The target was a type II toxin-antitoxin system RelE/ParE family toxin from Spirosomataceae.

Target sequence: MNQAKEVYWSALAKDTYADLLKYLLDNYPSEIAINLDEKVKNLINSLQYFDQLCPPSKVVKNYHKCVINKHNSLIYRINNNHIEIVAFIDNRSDFAY

Starting nanobody, numbered sequentially like the target: EVQLLESGGGLVQPGGSLRLSCAASGRTDSIYVMAWFRQAPGKERELVSEIYRSGSTNYADSVKGRFTISRDNSKNTLYLQMNSLKPEDTAVYYCNAIDREDGDINIYWGQGTLVTVSS

Predicted starting complex, target first:
Amino acid sequence: MNQAKEVYWSALAKDTYADLLKYLLDNYPSEIAINLDEKVKNLINSLQYFDQLCPPSKVVKNYHKCVINKHNSLIYRINNNHIEIVAFIDNRSDFAY
Amino acid sequence: EVQLLESGGGLVQPGGSLRLSCAASGRTDSIYVMAWFRQAPGKERELVSEIYRSGSTNYADSVKGRFTISRDNSKNTLYLQMNSLKPEDTAVYYCNAIDREDGDINIYWGQGTLVTVSS
């Protein structure tokens, strides 16, 4: 039986995720933000068991980039036995990752 | 932190009525929107209705004119009045709340209450 790795969120991940949810709530019915949140939670749960799920970043060593949808990606890295959520980014502005 | 507790589900005949309640407790003063969702067996969860802190409401097309969402701020309780019920309204109904405080967004779910519309 596989053990789930612990997950923690960087300050940047918390801030960029909150900004994303705020944008969706400001511009769309609440269902849009709720559905994104569920998708992100499911993705992170999968990462706890399969830490190589998403491709490595071409820019930063040890970062991985998961495309969430057309507009957004989740950046993570693996530190020993932990998954660190690093940031949520706009796919059009992802050159630093 | 917010806790949500649904009640009022049950078995009802087609054409009947039912009133769902969702009691919110905890830090409820920053709740921005509350909603009812439902999920029928084998189907995806769907929004039924929502009510914003401003009093603005939205309804799914399938329930417009039959369901009414309301909120009692003095009791921190969300209601869904369901009239003219149909078999296709059969689902587990979930209460949802989103709080919005100091740039933080938190999303909360209740455990659900079953509504069965059957002869």

All structures and effects on binding were computed, not measured.

## Candidate 1

E101D + I105V, both in CDR3, probably improved binding. E101 had made no steady contact, whereas the backbones of D101 and its neighbor D102 hydrogen-bonded to target K22. The smaller V105 still lay against target L21 and L25 and added K22. Closer engagement of this helix may explain the gain, though neither change could be credited alone. The pair became part of the incumbent, the best design so far.

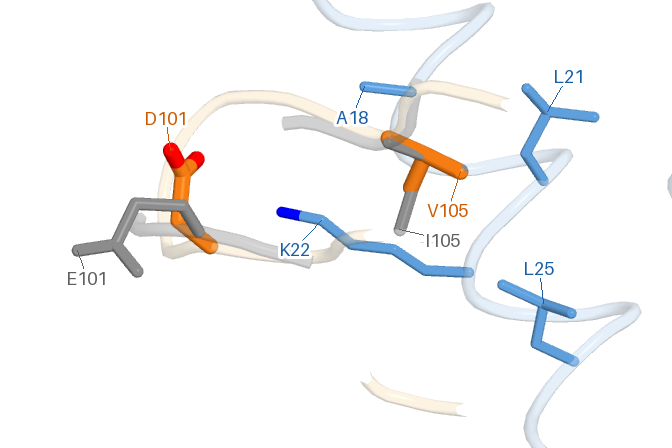
E101D + I105V near target L21, K22 and L25, with old side chains gray, new ones orange and target residues blue. Throughout, dashed lines are the polar contacts of just the one model drawn; the discussion ignores those that don't recur across predictions.

## Candidate 2

For binding to the target, R100I in CDR3 was predicted to be beneficial. Arginine had formed a salt bridge with target D26 but also placed a positive charge beside target K22. Isoleucine rested against K22 without that charge, a plausible advantage. The backbone bonds to K22 disappeared, while binder Y32 gained a hydrogen bond to D26 and binder Y52 one to the target's Y28 backbone. R100I was kept.

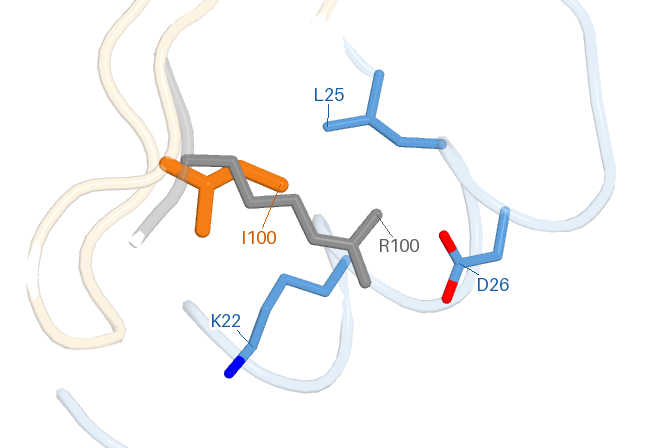
R100I beside target K22, L25 and D26.

## Candidate 3

Basically, Y52E + I107L pushed predicted binding downward. In CDR2, glutamate gave up the tyrosine's bond to the target backbone and brought a negative charge near target D26, which may have repelled it. In CDR3, L107 touched target I34 and D37 as isoleucine had, so the contacts pointed more toward position 52. The incumbent stayed.

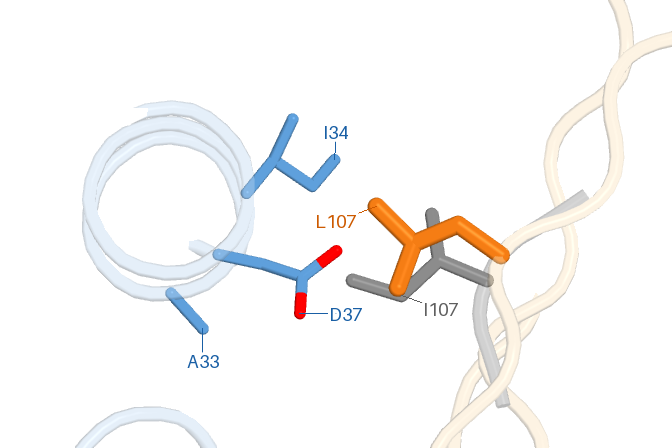
I107L beside target I34 and D37.

## Candidate 4

With Y52L + V105Y, the modelled association with the target seemed to hold. L52 lost the backbone bond and only grazed the target. Y105 extended beyond target L21 to reach Y17 and hydrogen-bond to D37. A loss and a gain may have cancelled, and neither change was adopted.

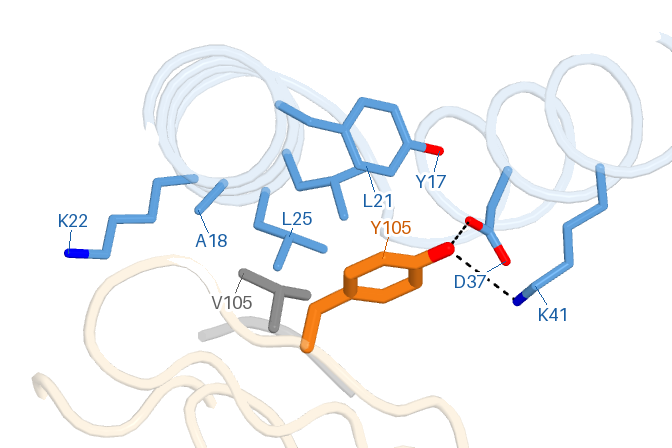
V105Y among target Y17, L21 and D37.

## Candidate 5

I100A + I107T appeared to impair predicted binding severely. Both shrank hydrophobic CDR3 side chains. A100 still met target K22, but the polar T107 scarcely reached target I34 and D37, and the nanobody shifted on the target. Less buried nonpolar surface was a possible cause, at either position. The pair was dropped.

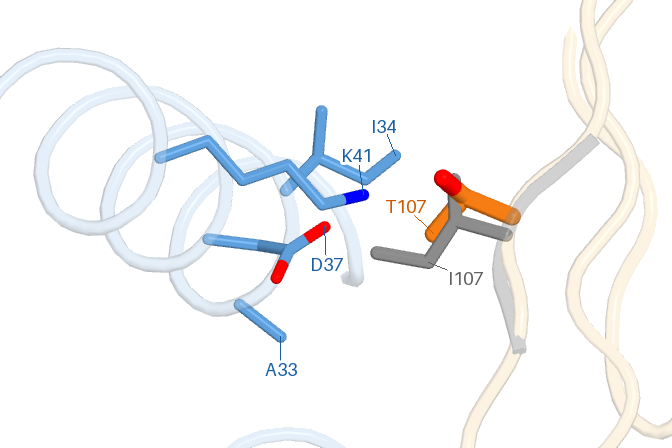
I107T near target I34 and D37.

## Candidate 6

As for I98L + G103L, both in CDR3, the binder ended up binding far worse in the prediction. I98 had rested on target L25 and I34, while G103 had only brushed target A18. The candidate had no reliable placement, so no new contacts could explain the loss, and it was discarded.

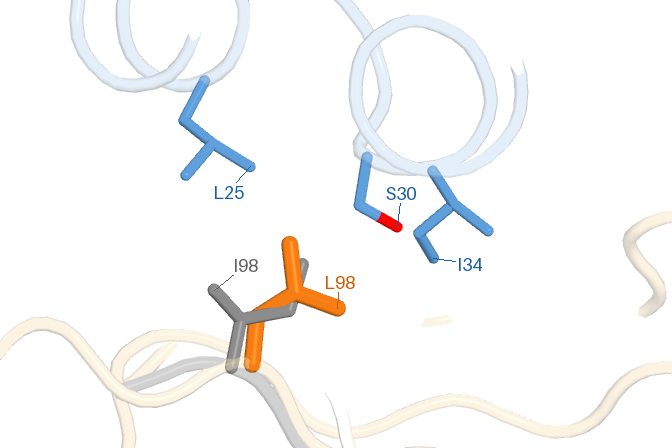
I98L near target L25, S30 and I34.

## Candidate 7

E50M + I98Y probably weakened binding greatly. E50, in CDR2, had touched target P29 and hydrogen-bonded to both the backbone and side chain of S30, a role methionine is poorly suited to. Tyrosine meanwhile added bulk where I98 had met target L25 and I34. Either could have been responsible, and no trustworthy complex emerged. The incumbent remained.

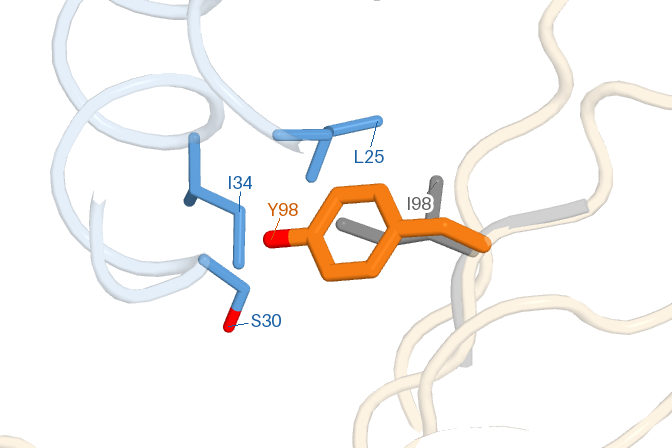
I98Y overlaid on the incumbent's pose, near target L25, S30 and I34.

## Candidate 8

E50Y was predicted to be very harmful to binding. The binding geometry again became uncertain, this time from a single change. A bulky ring presumably could not replace a carboxylate that accepted hydrogen bonds from target S30, where a loop meets a helix. E50 was retained.

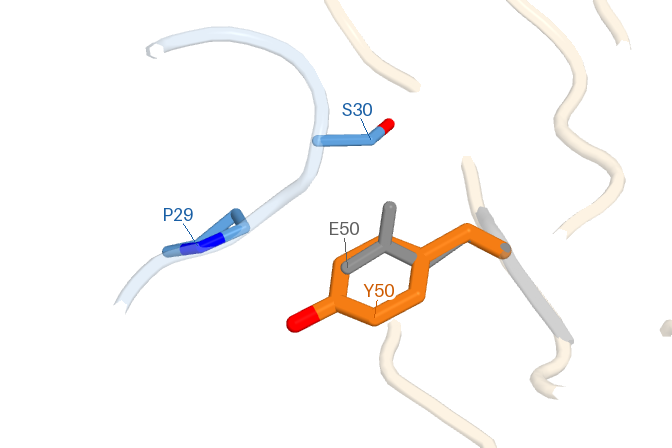
E50Y overlaid on the incumbent's pose, beside target P29 and S30.

## Candidate 9

E50D + I107G pushed computed binding essentially nowhere. The shorter D50 kept a hydrogen bond to target S30, suggesting that the carboxylate mattered more than its reach. G107 surrendered the side-chain packing on target I34 and D37 but bonded to D37 through its backbone. A large side chain at 107 was thus dispensable in this combination, which did not displace the incumbent.

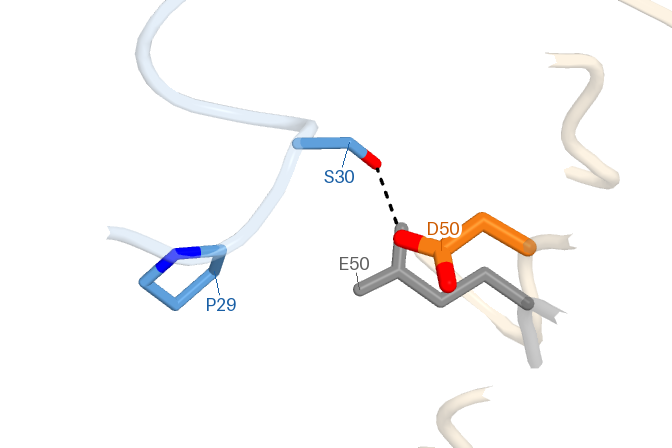
E50D beside target P29 and S30.

## Candidate 10

With A35G + N96Y, the predicted association deteriorated sharply. A35, at the end of CDR1, had brushed target S30, and glycine made no steady contact. N96, at the base of CDR3, had hardly touched target I34, whereas tyrosine pressed against both S30 and I34. The contacts did not explain the loss, though crowding or a loosened scaffold was conceivable. Both changes were set aside.

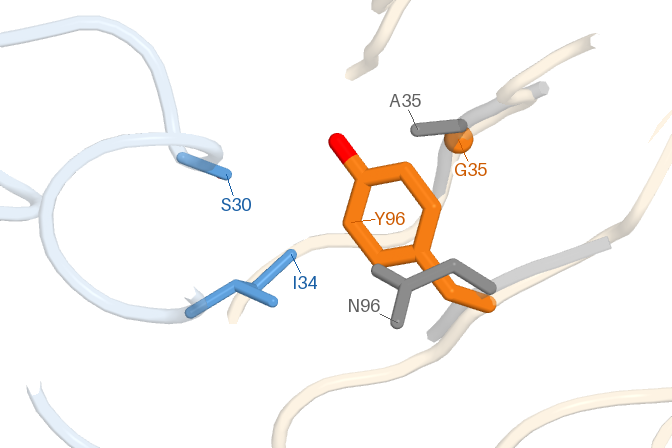
A35G + N96Y near target S30 and I34.

## Candidate 11

G103N + V105I appeared to improve binding in the model. Where glycine had offered almost nothing, the amide of N103 hydrogen-bonded to target D15 and K22, and the residue also lay against A18. Isoleucine, restored at 105, covered target A18, L21 and K22, where valine had last touched only L21. Binder D102 regained its backbone bond to K22, although binder I100 lost contact with K22 and framework W109 with target I34. Polar bonds beside broader nonpolar packing plausibly suited this helix, and the pair entered the incumbent together.

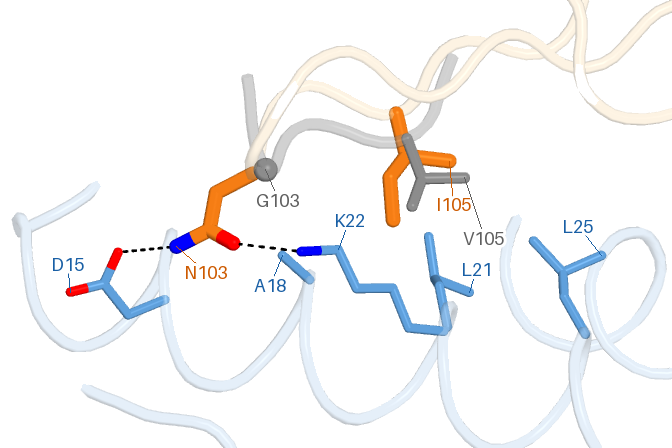
G103N + V105I against target D15, A18, L21 and K22.

## Candidate 12

As for Y32T + I107L, the binder was expected to bind much worse. Threonine in CDR1 was likely too short to reproduce the bond from Y32 to target D26, and leucine altered the shape that had faced target I34 and D37. Without a dependable model of the complex, the two effects could not be separated. The incumbent stood.

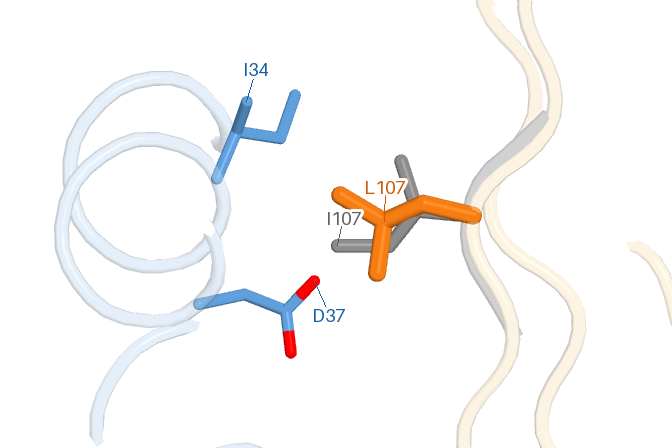
I107L overlaid on the incumbent's pose, near target I34 and D37.

## Candidate 13

I98L, now alone, probably impaired binding severely. Isoleucine had bridged target L25 and I34, while leucine reached only L25. The two side chains are equal in size and similarly hydrophobic, so the position of the branch apparently mattered. This change could also have sufficed to cause the loss in candidate 6. I98 stayed.

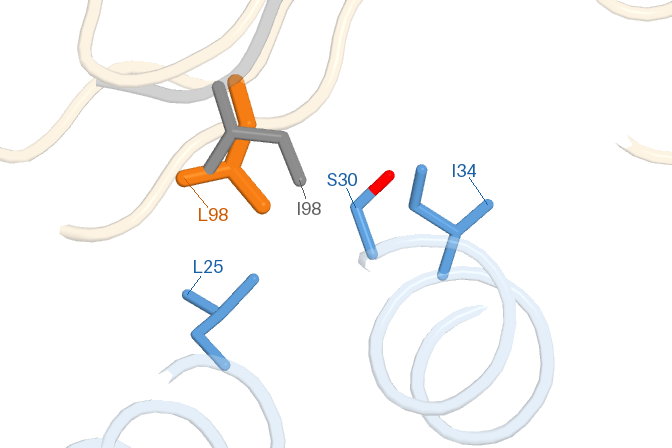
I98L among target L25, S30 and I34.

## Candidate 14

For predicted binding, I100F was harmful. I100 had by now settled against target L25, and phenylalanine touched both L25 and K22. However, binder D102 lost its backbone bond to K22, and binder N103 its packing on target A18. The ring may have gained contact at the expense of the rest of the loop, and it was not kept.

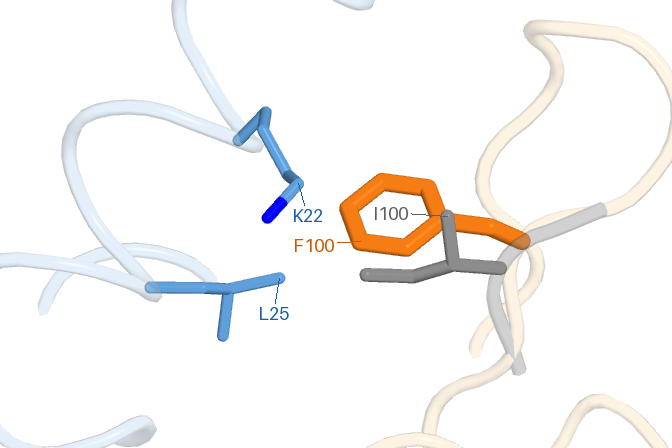
I100F against target K22 and L25.

## Candidate 15

Y32L + E50Q pushed computed binding far downward. L32 traded the bond to target D26 for contact with L25, and the uncharged Q50 only skimmed target Y28, P29 and S30. The nanobody moved, separating framework F37 from target I34 and breaking the hydrogen bond and salt bridge from framework R45 to target N35 and E38. This fitted a need for an acid at 50, though Y32L may have contributed. The candidate was discarded.

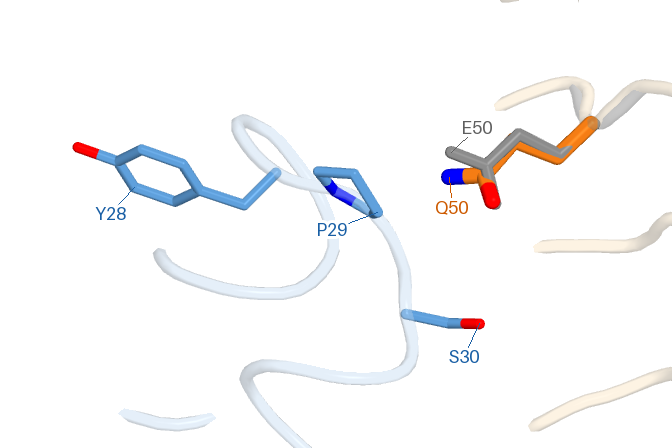
E50Q near target Y28, P29 and S30, with the old binder overlaid on the new pose.

## Candidate 16

With A35I + I105V, the modelled association seemed to deteriorate greatly. Despite its bulk, I35 only grazed target S30 and I34, while V105 kept target L21 and K22 but lost A18. Binder Y32 lost its bond to target D26, and binder E50 its hold on target P29 and the S30 backbone. Since earlier incumbents had carried valine at 105, crowding at 35 was the likelier, though unproven, cause. Neither change was carried forward.

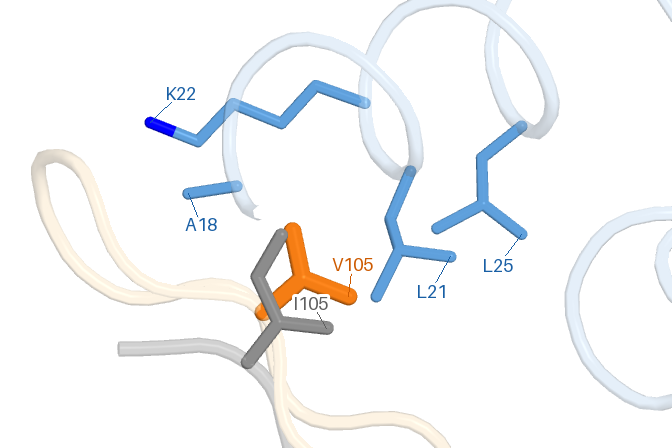
I105V near target A18, L21 and K22.

## Candidate 17

Y32F + I107F appeared to have little effect on predicted binding. Lacking a hydroxyl, F32 lost the bond to target D26 and leaned on L25 instead. F107 added target L21 and A33 to the existing contacts with I34 and D37. Either the wider packing offset the lost bond or neither mattered much. The incumbent was unchanged.

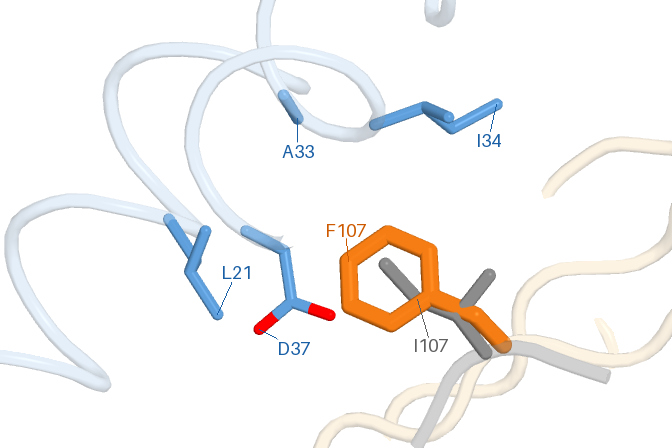
I107F against target L21, A33, I34 and D37.

## Candidate 18

As for N103K, the binder was predicted to bind about as well as before. Lysine stayed against target A18 and exchanged the hydrogen bonds to D15 and K22 for a salt bridge with D19, while binder D102 lost its bond to K22. One set of polar contacts seemed to substitute for another, and N103 remained.

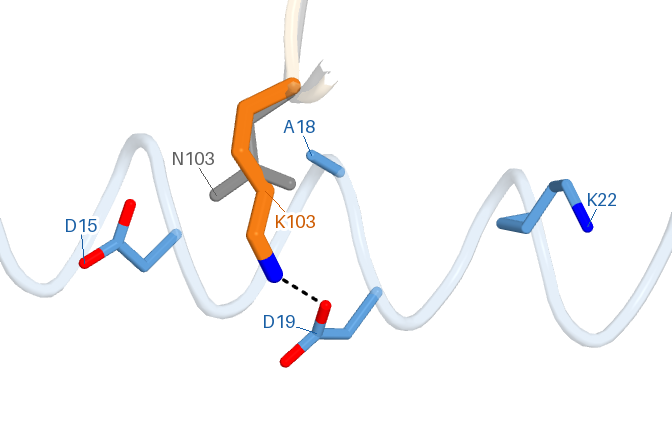
N103K near target D15, A18, D19 and K22.

## What the predictions favored

Candidate 11 was the best overall, with a confidently modelled interface and far better predicted binding than the start. It differed by R100I + E101D + G103N, position 105 having returned to isoleucine.

Final sequence: EVQLLESGGGLVQPGGSLRLSCAASGRTDSIYVMAWFRQAPGKERELVSEIYRSGSTNYADSVKGRFTISRDNSKNTLYLQMNSLKPEDTAVYYCNAIDIDDNDINIYWGQGTLVTVSS

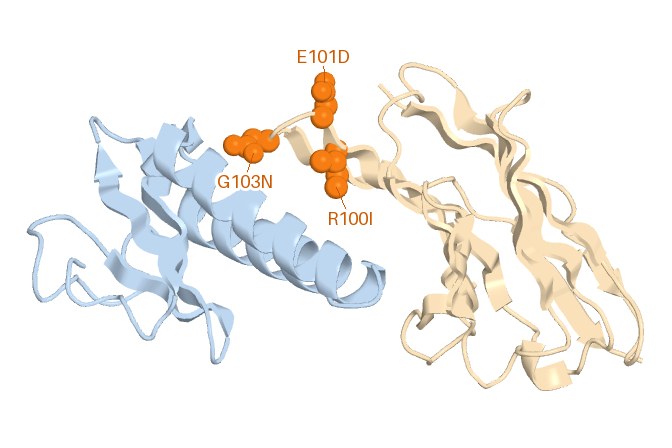
The final complex, with the target pale blue, the binder pale orange and side chains that differ from the start as orange spheres.

The predictions favored hydrophobic CDR3 side chains over target L21, L25 and I34, held by polar contacts on either side. Binder position 98 called for isoleucine, and 100 preferred isoleucine to arginine or phenylalanine. Positions 105 and 107 accepted more variety in some combinations, although isoleucine remained at both. Framework F37 and L47 lay against target E31, and R45 paired with N35 and E38, but none was varied.

Among the polar contacts, the predictions favored an acid at binder 50 facing target S30, and asparagine or lysine at 103 near the target's aspartates. An aromatic residue at 32 accompanied every design that held up. They argued against replacing I98 or the acid at 50, and, less certainly because the changes were paired, against an acid at 52 near target D26, resizing A35 or adding bulk at 96.